Q: The target is the phosphotransferase system phosphocarrier protein HPr from Thermosulfurimonas, and the binder is a 91-residue minibinder. Here are both sequences.

Target: MKIEEEIEIKGRLGLHARPAAKLAKALNGLKAQVLIGRGEKLVDARSILDVLTLAASAGTRLRIVAEGEEAEKALNEIKRVLEAYA

Starting binder: MKISREELLEKIKIVLSQLMGKEESEEFFKEFEKYLKKGDEEKLLEMMDEKEEEYVKKLRENEGDPEEEISDLRLIFKQLKQAIRKYFRQQ

The two are predicted to dock like this:
Amino acid sequence: MKIEEEIEIKGRLGLHARPAAKLAKALNGLKAQVLIGRGEKLVDARSILDVLTLAASAGTRLRIVAEGEEAEKALNEIKRVLEAYA
Amino acid sequence: MKISREELLEKIKIVLSQLMGKEESEEFFKEFEKYLKKGDEEKLLEMMDEKEEEYVKKLRENEGDPEEEISDLRLIFKQLKQAIRKYFRQQ
């Protein structure tokens, strides 16, 4: 199963170190490959360092590509984490 | 795919600058870059361990129940150390 969705970063501090760490933790153990990015740059959503290189400030639209058995669950977890930092 | 010394340093700076004050970060990165240029992987990992424990200690002193914050911090440092190890395995 492969799902693509765009999500807007709404938190005032953007996608900084704490939410990036929580994304990696929320995806741990899920049976899905997850890429997140902007423009042509997609990075592994489990990589805190690479996610931070996206420099996603408030208002940035990120593309999320989830593929695997638990792709829908992975997308929902990403939304939950990012909403908590809105 | 190989990452350059400059690329590794940039990633380290992006992450740690969110944790450190300006003066602390300038001094830390000067020393980090010195040992990165020397190719001293063990020293770089030691610097990360020392900084990690410093911030864990601060969280325990200033937080009532810091378990989740410590968990986030430890994962951040785990990945910083993984990036350092990966850089040296590619050289």

Structures and outcomes alike are computed, not measured, so every binding effect described here is a forecast that may be mistaken. The first design makes two swaps in the binder's helix 4, Leu80Asn and Ala83Val. How does it fare?

A: It is predicted to impair binding, so the starting design remains the incumbent. Leu80 packs against the target's Leu49, and Asn80 all but loses that contact. Val83 does reach Leu49, which Ala83 hardly met, and the binder's Lys11 also moves against it. Those gains don't rescue the pair. A likely reason is that a polar amide is a poor partner for a greasy leucine, though the two swaps are not tested apart.

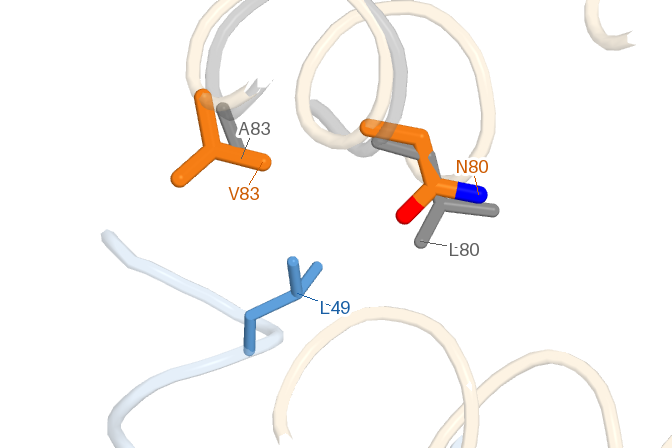
Close-up of Leu80Asn and Ala83Val, with the old side chains gray, the new ones orange and the target's Leu49 blue. Each close-up shows one of several predicted models, with close polar atoms joined by dashes; the description keeps to bonds found in a majority of the models.

Q: What about Ile14Lys in helix 1, together with Ala83Ile in helix 4?

A: This design ranks lower than the incumbent in the predictions, and neither swap is kept. Ile14 sits against the target's Leu52 and Thr53; Lys14 keeps Leu52 but loses Thr53. Ile83 gains a contact with Leu49, as Val83 did, again without a net benefit. Putting a charged side chain where an oily one met Leu52 probably costs something, but the pairing leaves the blame unassigned.

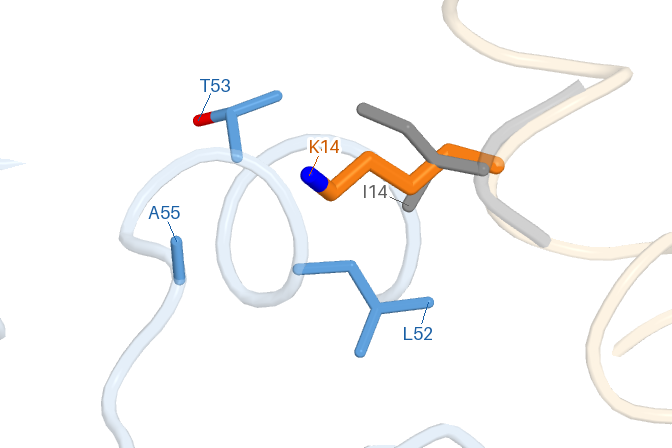
Close-up of Ile14Lys with the target's Leu52, Thr53 and Ala55.

Q: Next come Val15Ala in helix 1 and Glu68Asp in helix 4. Both make a side chain smaller.

A: The pair is predicted to be beneficial, and both swaps are carried forward in a new incumbent. Val15 packs on the target's Leu49 and Leu52, while Ala15 only grazes them. At the other position, Glu68 forms a salt bridge with the target's Lys22, and Asp68 forms salt bridges with both Arg18 and Lys22. The extra charge pairing may outweigh the lost oily contact, but no design separates the two swaps.

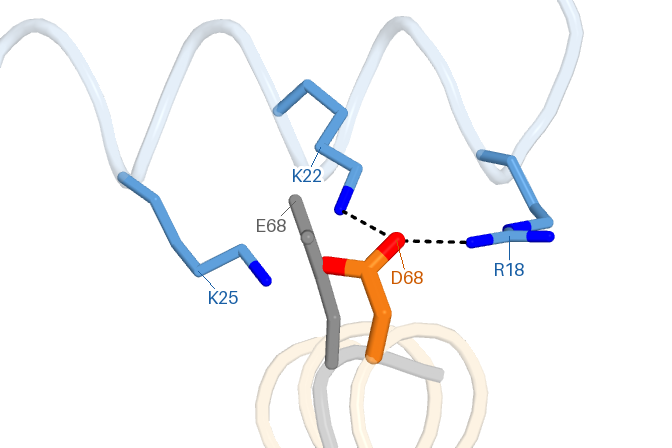
Close-up of Glu68Asp with the target's Arg18, Lys22 and Lys25.

Q: On that new incumbent, what do Gln18Asn in helix 1 and Ile76Val in helix 4 do?

A: Together they are predicted to be neutral, so the incumbent stays. Gln18 packs on the target's His16 and Ala17, and its side chain hydrogen-bonds to the backbone of Ala17. The shorter Asn18 gives all that up and rests on Leu52 instead. Val76 keeps Ile48 but loses Ala17 and Ala21. The binder's Leu19 picks up a contact with Ala17, which may offset part of the loss.

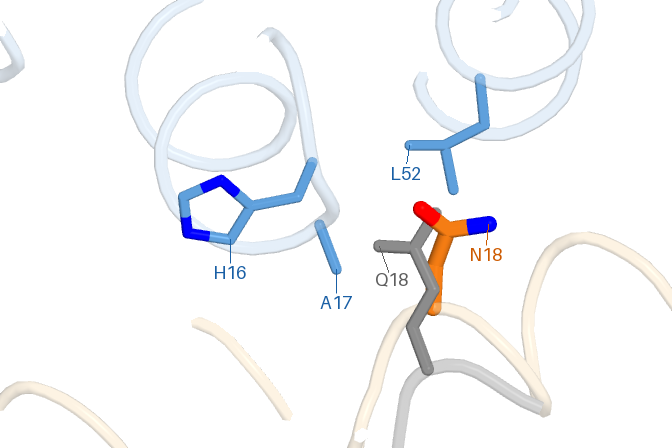
Close-up of Gln18Asn with the target's His16, Ala17 and Leu52.

Q: Ile76Val returns, this time beside Glu31Lys in helix 2. Does the new partner matter?

A: Not noticeably: this design is predicted to be tolerated, level with the incumbent, which is kept. Residue 31 has no steady contact with the target as either Glu or Lys, so its charge reversal happens away from the interface. Val76 again holds Ile48 and drops Ala17 and Ala21, and Gln18 loses its packing on Ala17. Valine is still oily, which probably helps it stand in for isoleucine here.

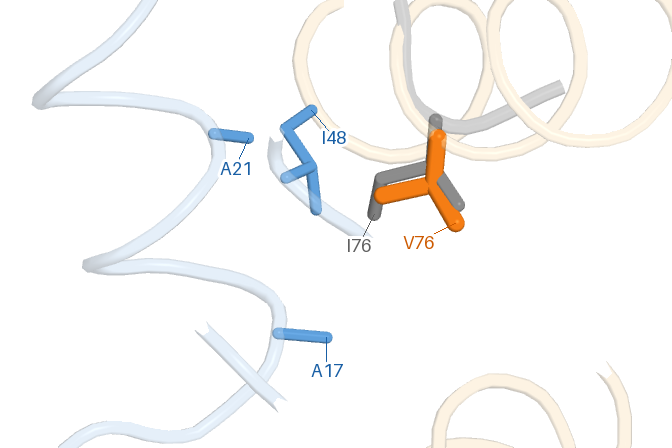
Close-up of Ile76Val with the target's Ala17, Ala21 and Ile48.

Q: Gln18Asn also returns, now with Glu69Ala in helix 4. What is the result?

A: No clear change is predicted, and the incumbent stands. Asn18 once more trades His16, Ala17 and the backbone hydrogen bond for packing on Leu52. Glu69 packs on the target's Arg18 and forms a salt bridge with it; Ala69 has almost no contact there. On paper that is a sizeable loss, and the contacts don't explain why the ranking holds. Asp68 and Asp72, the other acids facing Arg18, may cover for the missing charge.

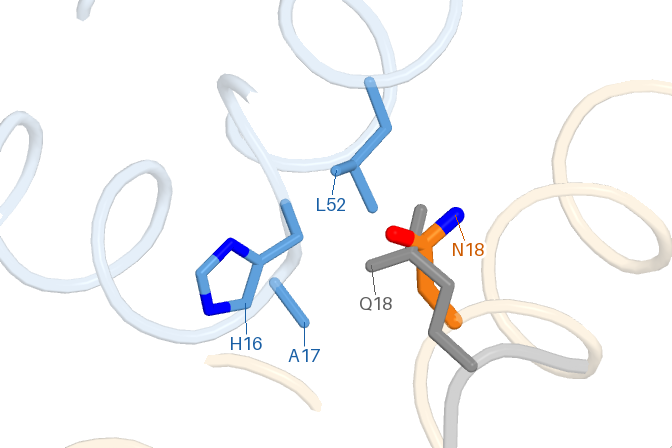
Close-up of Gln18Asn with the target's His16, Ala17 and Leu52, as drawn for the design that also carries Glu69Ala.

Q: Consider Ile14Tyr in helix 1 with Gln79Glu in helix 4.

A: It underperforms the incumbent in silico, and both swaps are dropped. Tyr14 keeps the target's Thr53 but loses Leu52. Gln79's side chain hydrogen-bonds to the backbone of Arg46 and Ile48, while its body packs on Ser47 and Ile48. Glu79 bonds to the backbone of Ile48 and Leu49 instead and adds packing on Leu49, so it changes partners more than it loses them. The lost Leu52 contact is one plausible cost, but the swap at 79 could share the blame.

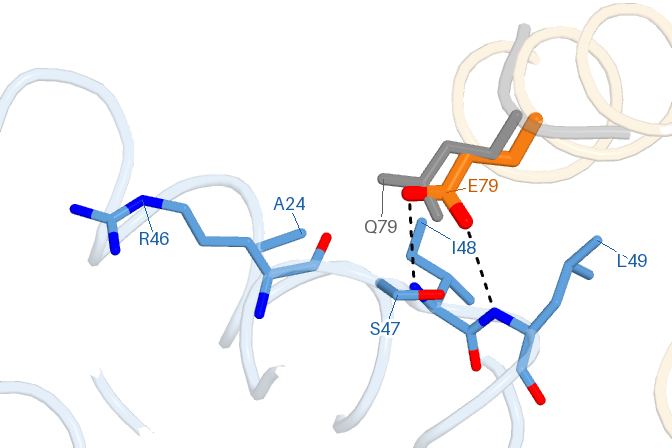
Close-up of Gln79Glu with the target's Ala24, Arg46, Ser47, Ile48 and Leu49.

Q: Two more swaps in helix 4: Leu75Ala and Gln79Asn.

A: The predictions call this pair deleterious, and the incumbent is unchanged. Leu75 packs on the target's Lys25 and Ile48, but the small Ala75 touches only Lys25. Asn79 still hydrogen-bonds through its side chain to the target backbone, now at Ile48 and Leu49, but loses Arg46 and its packing on Ser47. Both new side chains are shorter, so the simplest inference is that the pair fills less of the space around Ile48.

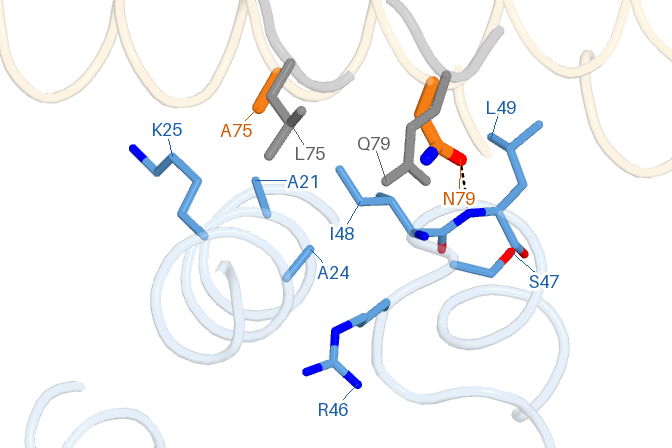
Close-up of Leu75Ala and Gln79Asn with the target's Ala21, Ala24, Lys25, Arg46, Ser47, Ile48 and Leu49.

Q: Leu75 changes again, to Gln, alongside Ala15Gly in helix 1. Gln is closer to Leu in size than Ala is. How does this design do?

A: It ranks lower by prediction, so neither swap is adopted. Gln75 keeps both of Leu75's contacts, Lys25 and Ile48, and Gly15 grazes Leu49 and Leu52 just as Ala15 does. The contact list therefore doesn't account for the drop. One possible reason is polarity, since an amide against Ile48 is a weaker match than an oily side chain. Glycine can also loosen a helix, so position 15 may contribute.

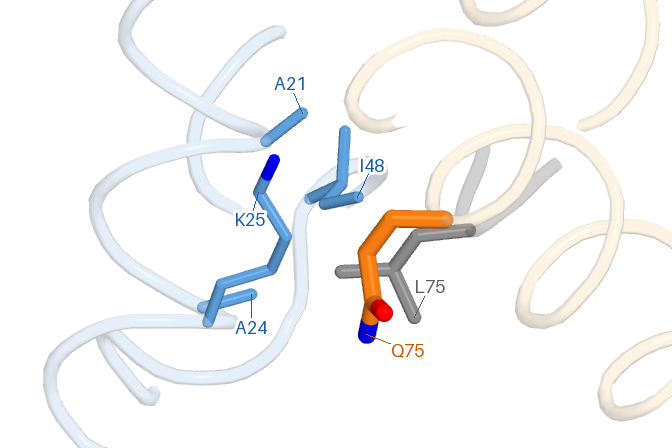
Close-up of Leu75Gln with the target's Ala21, Ala24, Lys25 and Ile48.

Q: What if both helix 4 residues stay oily but change shape, as Leu75Met and Ile76Phe?

A: That pair is predicted to be tolerated, with no gain that would replace the incumbent. Met75 keeps Lys25 but loses Ile48; Phe76 keeps Ala17 and Ile48 but loses Ala21. Meanwhile, Gln18 gains packing on the target's Leu52. Since both new side chains remain hydrophobic, the surface probably still finds acceptable partners even as individual contacts shift.

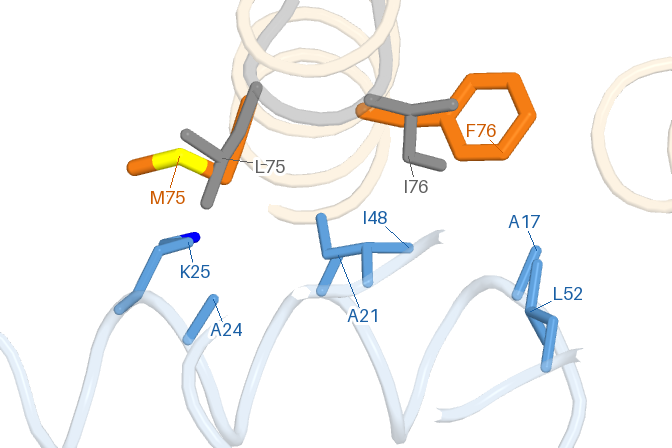
Close-up of Leu75Met and Ile76Phe with the target's Ala17, Ala21, Ala24, Lys25, Ile48 and Leu52.

Q: Leu19Val in helix 1 and Leu80Met in helix 4 are also oily-for-oily swaps. Where do they land?

A: This design outperforms the incumbent in silico and takes its place, with both swaps carried forward. The contacts say little about why. Met80 packs on the target's Leu49 just as Leu80 does, and residue 19 has no steady target contact before or after. Methionine's flexible side chain may suit Leu49 a little better, but Val19 could equally be the source of the gain.

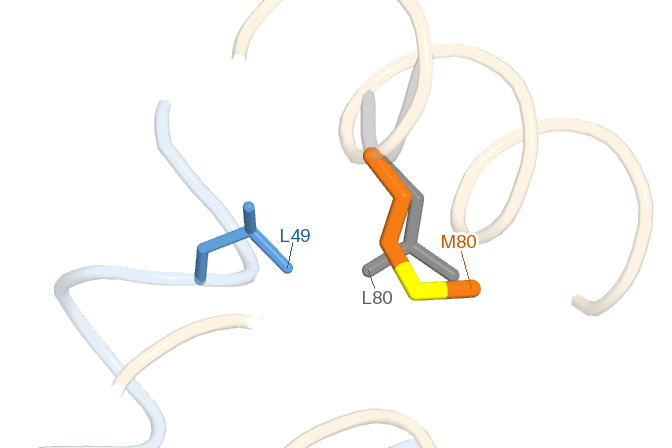
Close-up of Leu80Met with the target's Leu49.

Q: On this incumbent, two acids in helix 4 become aromatic: Glu69Tyr and Asp72Tyr.

A: The pair is predicted to be severely damaging, and the incumbent holds. Asp72 forms salt bridges with the target's Arg18, Lys22 and Lys25; Tyr72 only packs, on Ala21, Lys22 and Lys25. Tyr69 still lies against Arg18, but without Glu69's salt bridge. Asp68's salt bridges to Arg18 and Lys22 vanish too, as does Gln18's packing on His16. Removing two negative charges from a strongly positive patch is the likely cause.

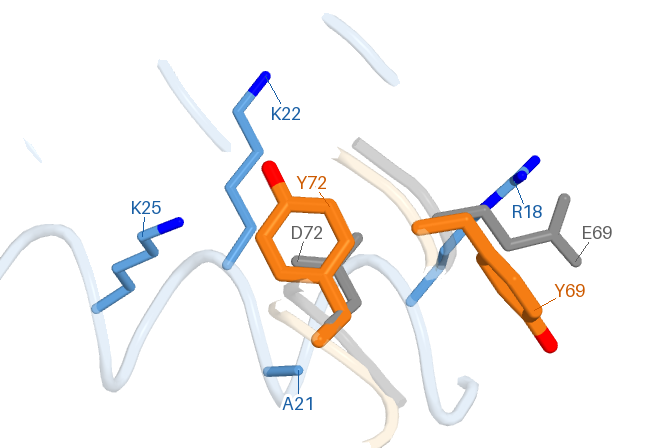
Close-up of Glu69Tyr and Asp72Tyr with the target's Arg18, Ala21, Lys22 and Lys25.

Q: Asp72Glu keeps the negative charge. It comes with Ile14Phe in helix 1. Does that fare differently?

A: No, this design is also predicted to impair binding by a wide margin, and it is set aside. Glu72 keeps salt bridges with Arg18 and Lys22 but loses the one with Lys25. Asp68 loses both of its salt bridges, and Leu75 no longer packs on Lys25. In helix 1, Phe14 keeps Thr53 and loses Leu52. The longer acid may disturb its neighbors' pairing, but Phe14 could be just as responsible.

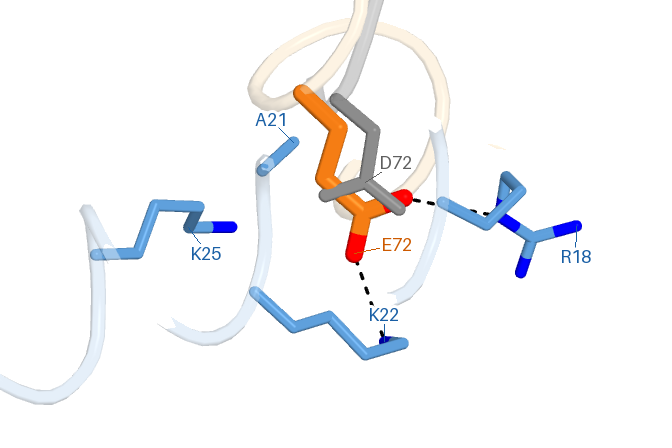
Close-up of Asp72Glu with the target's Arg18, Ala21, Lys22 and Lys25.

Q: Then Asp72Asn, close to the original in size but uncharged, with Lys11Arg in helix 1?

A: It is predicted to be deleterious, though the drop is smaller than in the last two designs, and the incumbent remains. Arg11 reproduces Lys11's contacts: packing on Leu49 and a salt bridge with the target's Asp50. Asn72 loses all three salt bridges, keeping only Ala21 and a hydrogen bond to Lys25. Asp68 gains a salt bridge with Lys25, while Ile76 loses Ala17. The missing charge at 72 is the likelier cause, since position 11 looks unchanged.

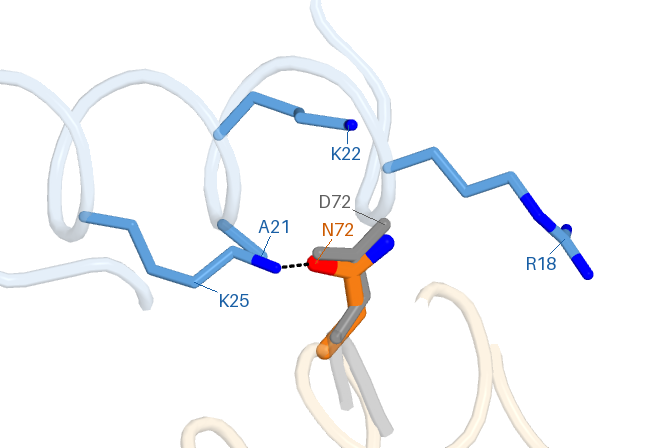
Close-up of Asp72Asn with the target's Arg18, Ala21, Lys22 and Lys25.

Q: Helix 1 takes both of the next swaps, Lys11Tyr and Ile14Thr.

A: The predicted ranking falls far below the incumbent's, so neither is kept. Tyr11 packs on Leu49 and Thr53 and hydrogen-bonds to Asp50, but Lys11's salt bridge with that acid is gone. Thr14 keeps Leu52 and loses Thr53. Losing a positive charge opposite Asp50 and an oily side chain beside Leu52 could each hurt, and the design doesn't show which matters more.

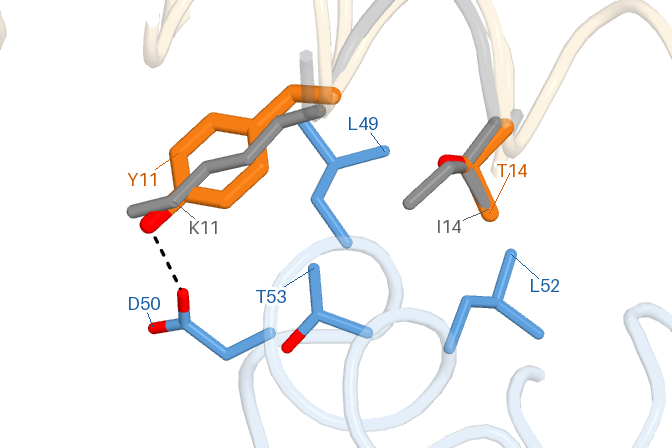
Close-up of Lys11Tyr and Ile14Thr with the target's Leu49, Asp50, Leu52 and Thr53.

Q: Ile14Val is a gentler change at that position. It is paired with Glu42Lys in helix 3.

A: The pair is predicted to be neutral, and the incumbent is retained. Val14 packs on Leu52 but not Thr53, the same contacts Thr14 has. What differs is that valine is fully hydrophobic, which may be why it is better accepted, although Thr14 came with a change at Lys11. Residue 42 has no steady target contact as either Glu or Lys.

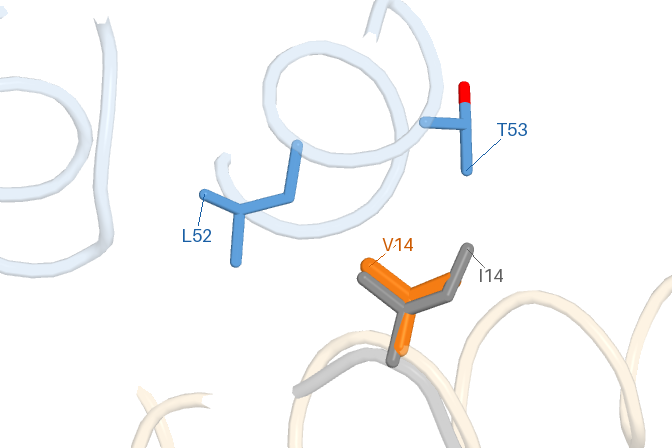
Close-up of Ile14Val with the target's Leu52 and Thr53.

Q: Finally, Ala15Asp and Gln18Leu, both in helix 1.

A: This design is predicted to be highly damaging, and the incumbent survives. The model no longer places the binder on the target with any confidence, so there are no new contacts to read. In the incumbent, Ala15 lightly touches Leu49 and Leu52, while Gln18 packs on His16, Ala17 and Leu52 and hydrogen-bonds to Ala17's backbone. A negative charge beside two leucines is a plausible culprit, but Gln18Leu also removes a polar group, and the two are not separated.

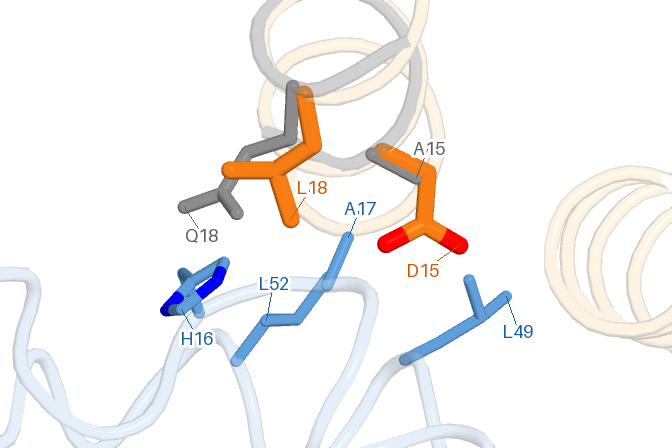
Close-up of Ala15Asp and Gln18Leu, with the variant laid onto the earlier design's pose and the target's His16, Ala17, Leu49 and Leu52 shown.

Q: Which design ends up best overall, and how does it differ from the start?

A: The best is the incumbent that carries Val15Ala, Glu68Asp, Leu19Val and Leu80Met. It is predicted to bind far better than the starting design.

Final binder: MKISREELLEKIKIALSQVMGKEESEEFFKEFEKYLKKGDEEKLLEMMDEKEEEYVKKLRENEGDPEDEISDLRLIFKQMKQAIRKYFRQQ

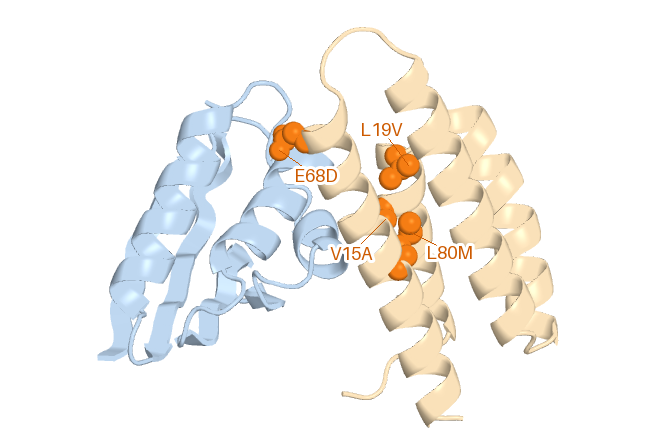
The whole final complex, with the target pale blue, the binder pale orange and the side chains that differ from the start shown as orange spheres.

Q: So what does this target want from a binder?

A: The predictions favor two binder helices with different jobs. Helix 4 should bring acids to the target's Arg18, Lys22 and Lys25. Position 72 looks most demanding: Tyr, Glu and Asn all appear in losing designs, so Asp is the safest choice, though each had a partner swap. Asp at 68 is favored, with the credit shared with Ala15. Glu69 seems less critical, since Ala is tolerated there alongside Gln18Asn.

Around Ile48 and Leu49, helix 4 should stay oily. At 75, Leu or Met is favored over Ala or Gln; at 76, Ile, Val and Phe all pass; at 80, Met or Leu is preferable to Asn. Gln79, which bonds to the target's backbone, is best left alone, as Glu and Asn both appear in weaker pairs. Filling position 83 with Val or Ile adds contact with Leu49 but no visible benefit.

In helix 1, position 14 wants a compact, oily side chain, Ile or Val, against Leu52; Lys, Tyr, Phe and Thr all sit in losing designs. Position 11 wants a positive charge facing Asp50. Position 15 should be small and uncharged, with Ala the best supported. Gln18 can become Asn, but Leu is a risk.

What to avoid, then, is losing negative charge near the target's basic patch, or placing polar or charged groups against its leucines and Ile48. Because the swaps were made in pairs, these are leanings, not rules, and a contact gained or lost does not by itself foretell the ranking.